Target, an HMA domain-containing protein from Bacillaceae: MAEKTIYVREAVDGKPIQEIENILNQMNGIERVLIDTDDGEVKIEFDEEKVSTDQIISALKQHEFHL

Starting antibody Fv: VH: QVQLQESGPGLVKPSETLSLTCTVSGGSKISGHRPWGWIRQPPGKGLEWIGSIYNAESTYYNPSLKSRVTISVDTSKNQFSLKMNSMTAADTAVYYCAREDYVLTFKGSTYPSFYVKYWGQGTLVTVSS VL: QSALTQPPSVSGAPGQRVAISCTGSSANVGALQDVHWYQQLPRTAPKLLIYGNRYRHSGVPDRFSGSQSGTSASLVITGLQPEDEADYFCQSADSESQRHVFGTGTKVTVL

Predicted complex (target, then binder):
């Protein structure tokens, strides 16, 4: 079990949060995500044997989120 | 900073409807997926979640209160409101409005999970004849 | 169904360590639902203290820490200070009853 904090510019309101949920829900090993909509802070808890931080970051960037 | 202010009557007669409004200021707008909620606390007792509204139209109510609670939004005034029908003495409490934020879970939950980031100052509502 | 269970009170002298338990069930805390903690100073609104089991909200001193294991969560205060005298509430989600639940509350007294 690992955790990573990233800042996603769009995670402050609206549909972007739902899109983040949809993207991460397609990945095996994501356990839990906490979002702070004031500054776009995204705390991700995941099984590092199933998914890497690089895969998570790449998935979000591929969907044009700004990290 | 984000501020929440409850307004409404402090005294309600039994069987009547409570109507409370929360005015949101300090740069936060009621829009998108950002959840807003109502919580109450009887004097000297614990906290009870009443309900939350998110994305402006989706509501989730405490099942024990659902039949008599309505939460609504007025985005033009940056306000959200609580109506609670059929008030009794047991409903005497401090009522807090709340700004919440998301917990996303990926383990088959069909129910959204929130934590309370900012609390209003609270308003005492007394139900008395 | 009902509130998460907390001890009604705990006490300690300044500088001591106190721990507050928050006991749930397999439908909430035991289902790996996050536990959040709120501090309510006398005659004030609650304030967020800990969210996501262990993350301190901005401005919260690091003498406050949270953890979760099994069907239970814990808030620990080290280096207890007089200003820590307050009521403390945990919160989680309950998947069986589909609602947000608070703990019964714990009064911390500083001796």
């Amino acid at each position: 079990m690992a955790e990573k904090t990233i800042y996603v510019r769009e995670a402050v309101d609206g549909k972007p949060i739902q899109e983040i949920e949809n993207i991460l829900n397609q990945m095996n090993g994501i356990e839990r995500v906490l979002i702070d909509t004031d500054d776009g802070e995204v705390k991700i808890e995941f099984d590092e044997e199933k998914v890497s931080t690089d895969q998570i970051i790449s998935a979000l960037k591929q969907h044009e989120f700004h990290l | 900073q984000v501020q929440l202010q409850e307004s409404g009557p402090g005294l309600v007669k039994p069987s009547e409807t409570l109507s409370l409004t929360c005015t949101v200021s300090g740069g936060s707008k009621i829009s998108g997926h950002r959840p807003w909620g109502w919580i109450r606390q009887p004097p000297g007792k614990g906290l009870e979640w009443i309900g939350s509204i998110y994305n402006a139209e989706s509501t989730y109510y405490n099942p024990s209160l659902k039949s008599r609670v309505t939460i609504s939004v007025d985005t033009s005034k940056n306000q959200f409101s609580l109506k609670m029908n059929s008030m009794t003495a047991a409903d005497t409490a401090v009522y807090y409005c709340a700004r919440e934020d998301y917990v996303l879970t990926f383990k088959g939950s069909t129910y959204p999970s929130f934590y309370v980031k900012y609390w209003g100052q609270g308003t005492l509502v007394t139900v008395s004849s | 169904q009902s509130a998460l269970t907390q001890p009604p009170s705990v006490s300690g002298a300044p500088g001591q360590r106190v721990a507050i338990s928050c006991t749930g069930s397999s439908a909430n805390v035991g289902a790996l639902q996050d536990v959040h903690w709120y501090q309510q100073l006398p005659r004030t609104a609650p304030k967020l203290l800990i969210y996501g089991n262990r993350y301190r909200h901005s401005g919260v001193p690091d003498r406050f820490s949270g953890s979760q294991s099994g069907t239970s969560a814990s808030l620990v205060i080290t280096g207890l200070q007089p200003e820590d005298e307050a009521d403390y509430f945990c919160q989680s989600a309950d998947s069986e009853s589909q609602r947000h639940v608070f703990g019964t509350g714990t009064k911390v007294t500083v001796l």

The site spanned a helical stretch (G14 to N25), strands carrying E3, E31 to D36 and E41 to E45, and loop residues T37 and D38. CDR-H3 ran along V33 and I35, pairing backbone to backbone, while CDR-L2 faced E3 and E45. Binder residues are marked VH or VL and numbered sequentially along each chain; unmarked residues are the target's. All structures and outcomes here were computed, and none was measured. Each variant was built on and compared with the reference, the best design up to that point.

VH H33Y+S58T left predicted binding about the same. In CDR-H1, tyrosine gave up histidine's hydrogen bond to the G14 backbone but lay against G14 and K15. VH position 58, in CDR-H2, had no lasting contact either way.

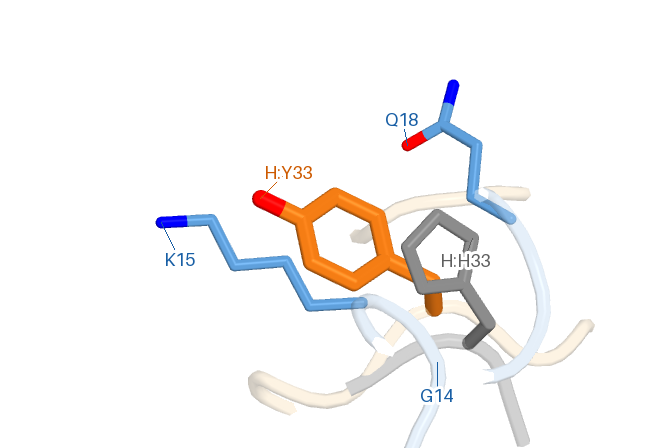
VH H33Y near G14, K15 and Q18, with the old side chain gray, the new one orange and target residues blue. Here and below, any dashes link polar atoms that lie close in one sampled model; some don't hold up in repeat predictions, and the text doesn't count them.

VH P112Y was predicted to bind far better and became the reference. This CDR-H3 proline had made no steady contact, whereas tyrosine hydrogen-bonded to E21 on the helix. VH Y102 also gained a bond to E21 and VH H33 engaged Q18, while VH D101 loosened from T37 and VH Y102 left I17. A long side chain donating a hydrogen bond to the carboxylate probably helped anchor the loop to the helix.

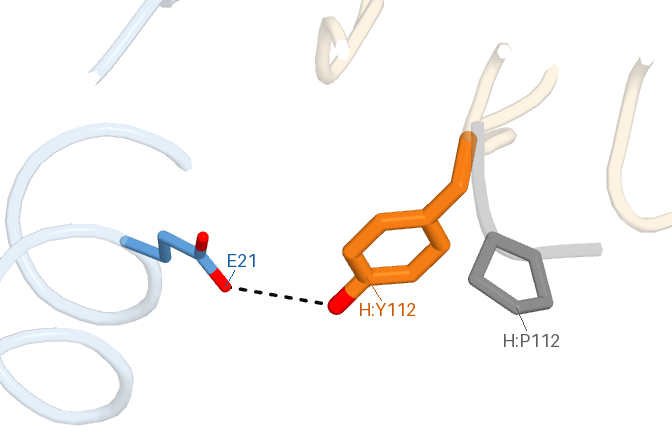
VH P112Y with target E21.

VH H33Y alone ranked level with the new reference. Both rings rested against G14 and Q18 and hydrogen-bonded to Q18, so tyrosine apparently just repeated histidine's job.

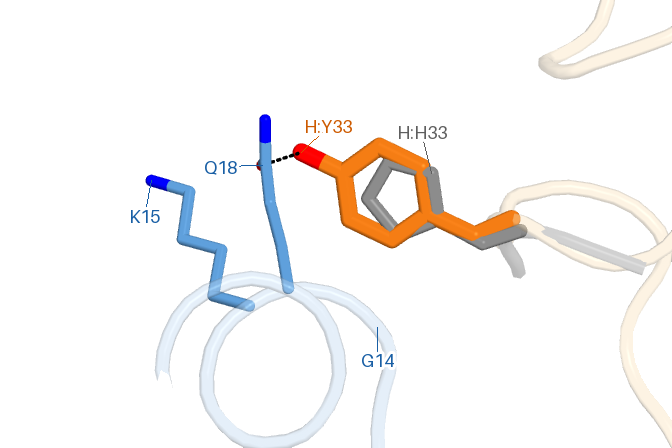
VH H33Y with target G14, K15 and Q18.

With VH H33R+R34N+T110K plus VL Y55R, the modelled interface deteriorated. VH R33 formed a salt bridge with E21 but left Q18, VH N34 lacked arginine's hydrogen bond to T37, and VH K110 only grazed N22 and N25. VL R55 turned tyrosine's hydrogen bonds to E3 and E45 into salt bridges, but put positive charge beside K43. That repulsion or the lost bonds may have outweighed the new ion pairs.

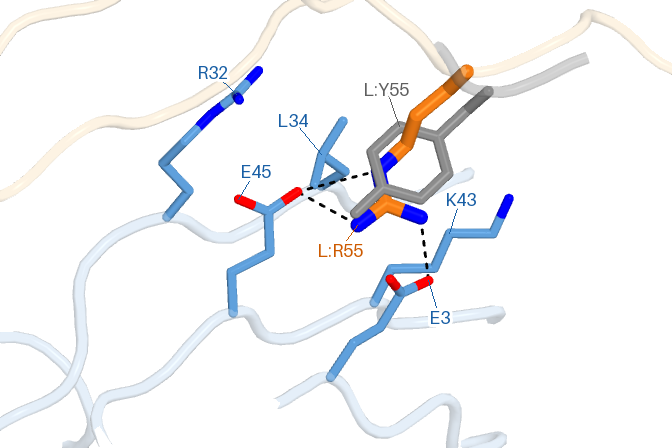
VL Y55R with target E3, R32, L34, K43 and E45.

VL Y55M was predicted to bind worse. Methionine still touched E3 and K43, but lost L34 and could not reproduce the hydrogen bonds to E3 and E45. The neighboring VL R54 also lost its salt bridge to E3. This mixed patch seemed to suit tyrosine, which offers a hydroxyl and a broad ring without adding charge.

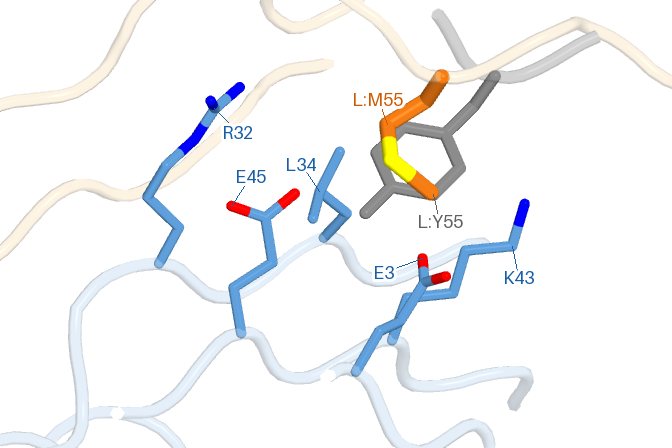
VL Y55M with target E3, R32, L34, K43 and E45.

VH H33Y plus VL R54K made no appreciable difference to the ranking. Tyrosine again preserved the G14 and Q18 contacts. The CDR-L2 lysine paired with E3 but no longer with E45, and VH R99 lost its hydrogen bond to T37, with no evident net cost.

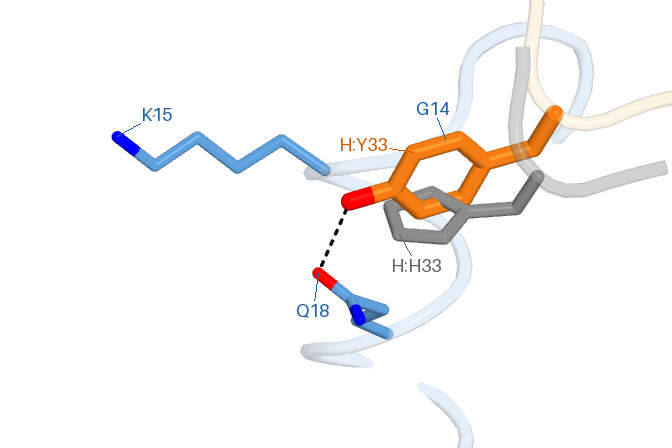
VH H33Y with target G14, K15 and Q18.

VH R99D+F106Y+Y112F+K117P was heavily disfavored by the calculation, which found no reliable placement for the binder. The mutations removed the positive charges pairing with D36 and D38, took away the hydroxyl bonded to E21, and added a polar group to the ring lying by L24, I30 and V33. Any of these could have hurt, as could proline's constraint on the CDR-H3 backbone.

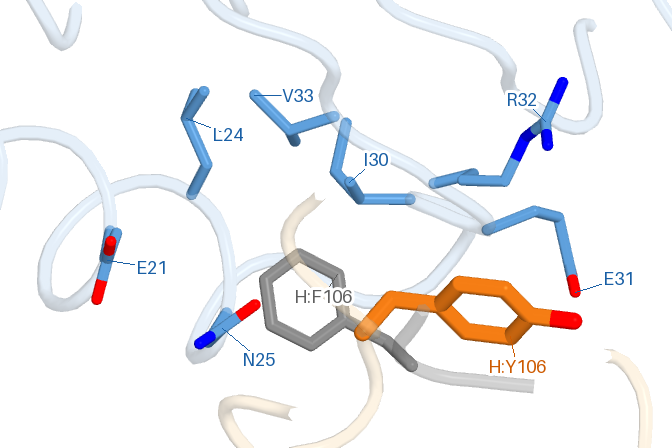
VH F106Y with target E21, L24, N25, I30, E31, R32 and V33.

For VL Y51F, the modelled interaction was essentially unchanged. This framework ring leaned on L34 with or without its hydroxyl, suggesting that the nonpolar contact sufficed. The bond from VH H33 to Q18 also vanished without apparent penalty.

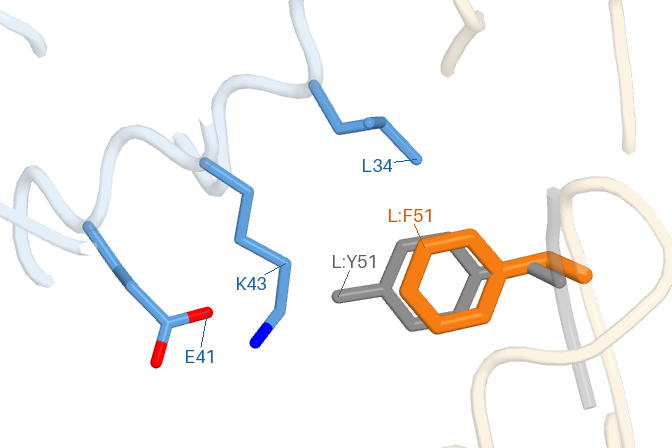
VL Y51F with target L34, E41 and K43.

VH V103F ranked lower. Valine had sat against L34 in the middle of the strand; phenylalanine kept that contact and reached R32 as well. The contacts do not explain the drop, since the lost bond from VH H33 to Q18 had been dispensable before. The ring may have been too bulky here.

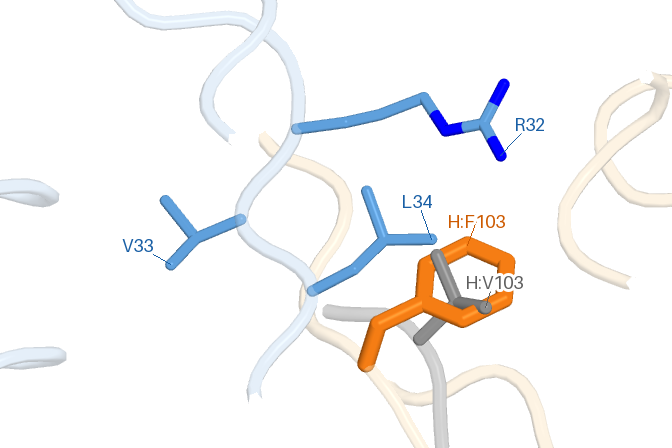
VH V103F with target R32, V33 and L34.

VH T105D was neither favored nor disfavored. Aspartate lay against R32 as threonine had, without forming a salt bridge. VH V103 gained contact with R32, but VH K107 came close to its like charge. Placing an acid near an arginine did not guarantee an ion pair.

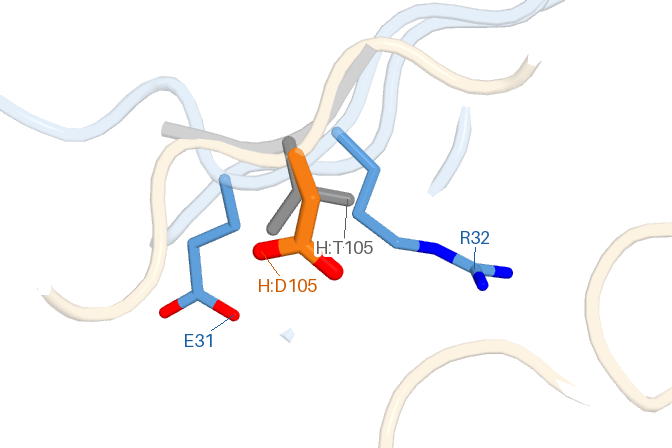
VH T105D with target E31 and R32.

VL R54K by itself left the ranking where it was. Arginine's broad guanidinium had spanned E3 and E45, while lysine reached only E3. Pairing with E3 appeared to be enough.

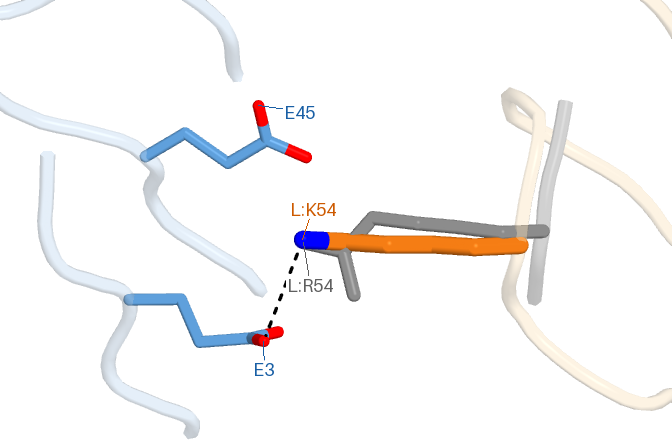
VL R54K with target E3 and E45.

With VH T105I+F106L, the modelled interface improved, and this variant became the reference. Isoleucine only brushed E31 and R32. Leucine gave up L24 and V33 but kept N25, I30 and the backbone hydrogen bond to E31, while VH L104 picked up contact with V33. The smaller side chain may have let the loop settle against the strand, though neither mutation was tested alone.

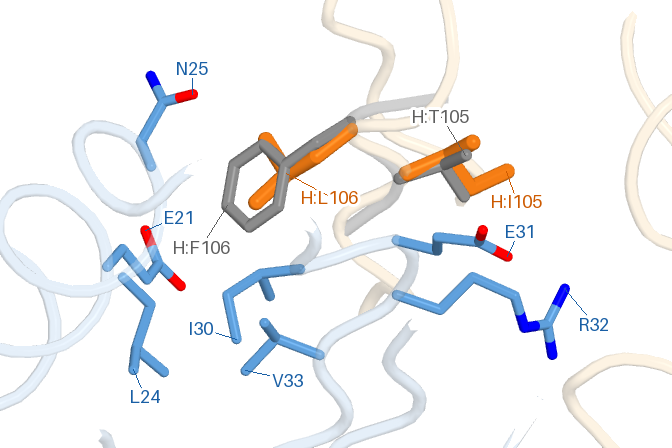
VH F106L and T105I with target E21, L24, N25, I30, E31, R32 and V33.

VH Y118F plus VL N53Y was predicted to bind about as well as the reference. Phenylalanine lost the hydrogen bond to D38, while the new CDR-L2 tyrosine lay against R32, which asparagine had scarcely reached. The effects may have cancelled, or both may have been small.

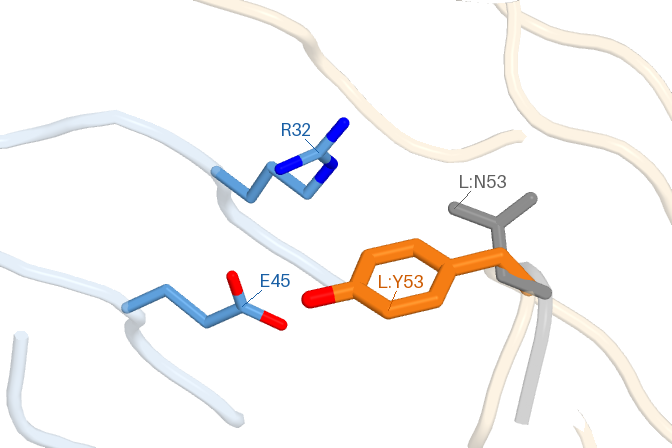
VL N53Y with target R32 and E45.

VH S31D+H33Y+A56L+T110P made the modelled interaction stronger and was adopted as the reference. VH Y33 covered G14 and Q18 but lacked histidine's hydrogen bond to Q18. VH positions 31 and 56 stayed clear of the target, and VH position 110 still only skimmed N25. Elsewhere, VH Y112 regained its bond to E21 and VH I105 settled against R32, although VH D101 neared the like-charged D36. VH H33Y had been neutral earlier, so indirect effects on loop shape, perhaps stiffening by proline, are plausible but unproven.

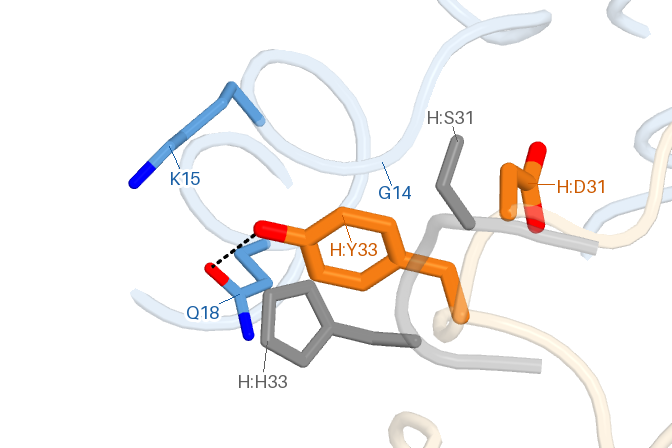
VH H33Y and S31D with target G14, K15 and Q18.

VH Y102E+V103A+I105L+L106T ranked far lower, and no dependable complex emerged. Glutamate replaced a hydrogen-bond donor to E21 with a like charge, alanine offered less surface to L34, and threonine put a short polar group where leucine had met I30. The swap beside R32 was conservative. Repulsion and lost packing probably contributed, in unknown shares.

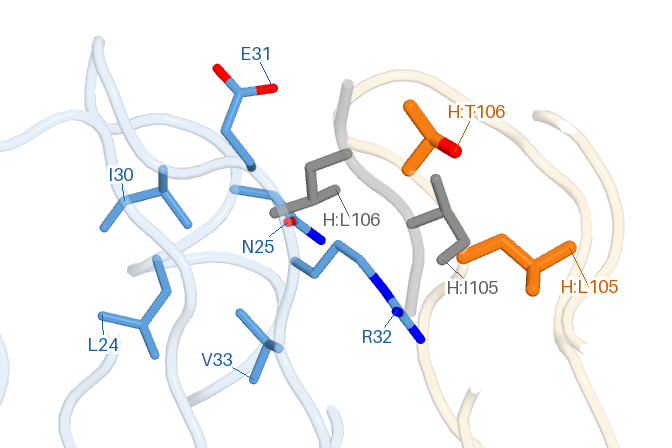
VH L106T and I105L with target L24, N25, I30, E31, R32 and V33.

VH R99N+V103E+L106V+Y118H was predicted to bind far worse. VH V106 retained leucine's contacts and VH H118 still hydrogen-bonded to D38. However, VH N99 lost the salt bridge to D38, VH E103 set a carboxylate against nonpolar L34, and the backbone bond from VL G52 to R32 disappeared. The missing ion pair and misplaced charge were the likeliest causes.

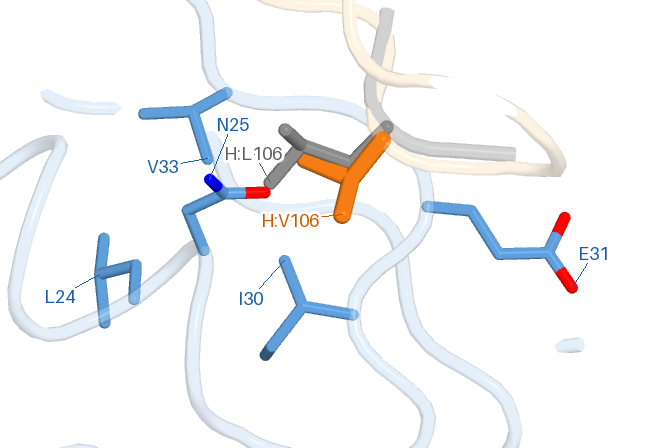
VH L106V with target L24, N25, I30, E31 and V33.

The modelled interaction got weaker with VH K107R+S113T. Arginine kept lysine's backbone bond to E31 and added a salt bridge there, while VH position 113 remained out of contact. The contacts give no clear reason for the decline, but they show that an extra ion pair need not mean a higher rank.

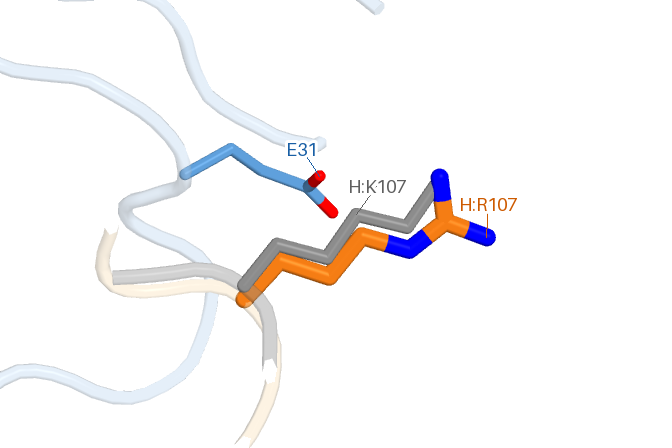
VH K107R with target E31.

The calculation strongly disfavored VH D101A+L106E and could not place the binder with confidence. Alanine removed an acid close to D36, which should have eased repulsion, although that aspartate may have supported the loop's shape. Glutamate put negative charge where leucine had met I30 and E31, a probable mismatch that was not tested separately.

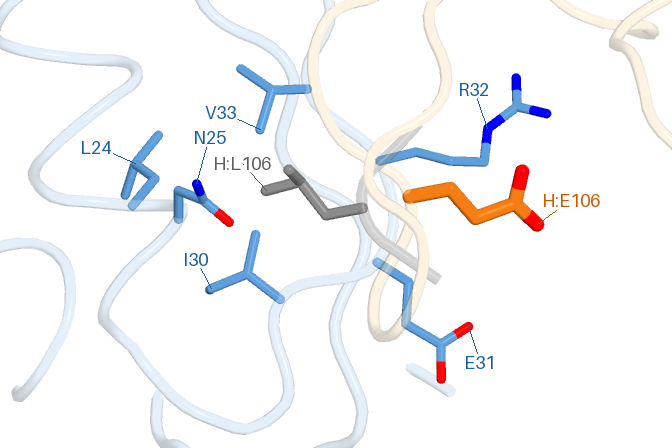
VH L106E, laid onto the reference's pose, with target L24, N25, I30, E31, R32 and V33.

The best design overall carried VH S31D+H33Y+A56L+T105I+F106L+T110P+P112Y, with VL unchanged. It was predicted to bind far better than the start, with a confidently modelled interface.

Final sequence: VH: QVQLQESGPGLVKPSETLSLTCTVSGGSKIDGYRPWGWIRQPPGKGLEWIGSIYNLESTYYNPSLKSRVTISVDTSKNQFSLKMNSMTAADTAVYYCAREDYVLILKGSPYYSFYVKYWGQGTLVTVSS VL: QSALTQPPSVSGAPGQRVAISCTGSSANVGALQDVHWYQQLPRTAPKLLIYGNRYRHSGVPDRFSGSQSGTSASLVITGLQPEDEADYFCQSADSESQRHVFGTGTKVTVL

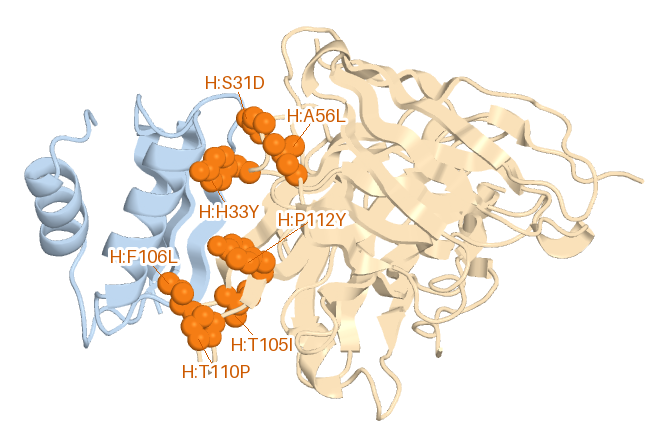
The final complex, with the target pale blue, the binder pale orange and side chains that differ from the start as orange spheres.

Against this target, the predictions favor a CDR-H3 that pairs with the backbone of E31 and V33 through VH positions 104, 106 and 107, and offers tyrosines to E21 from VH positions 102 and 112. VH Y112 was the clearest single gain. Moderately sized hydrophobic side chains suited the strand: VH V103 on L34, VH L104 near V33 and VH L106 by I30. Around this core, the favored designs kept positive VH R99 and K117 at the acidic D36 and D38 patch, VL D34 opposite R32, and VL Y55 across E3, L34, K43 and E45. There was latitude for histidine or tyrosine at VH 33, tyrosine or phenylalanine at VL 51, and arginine or lysine at VL 54.

The predictions argue against a bulky ring at VH 103 and against giving up the tyrosine at VL 55. They also caution against acids at VH 102, 103 or 106 and against removing the positive charges facing D36 and D38, although that evidence came only from combined mutations.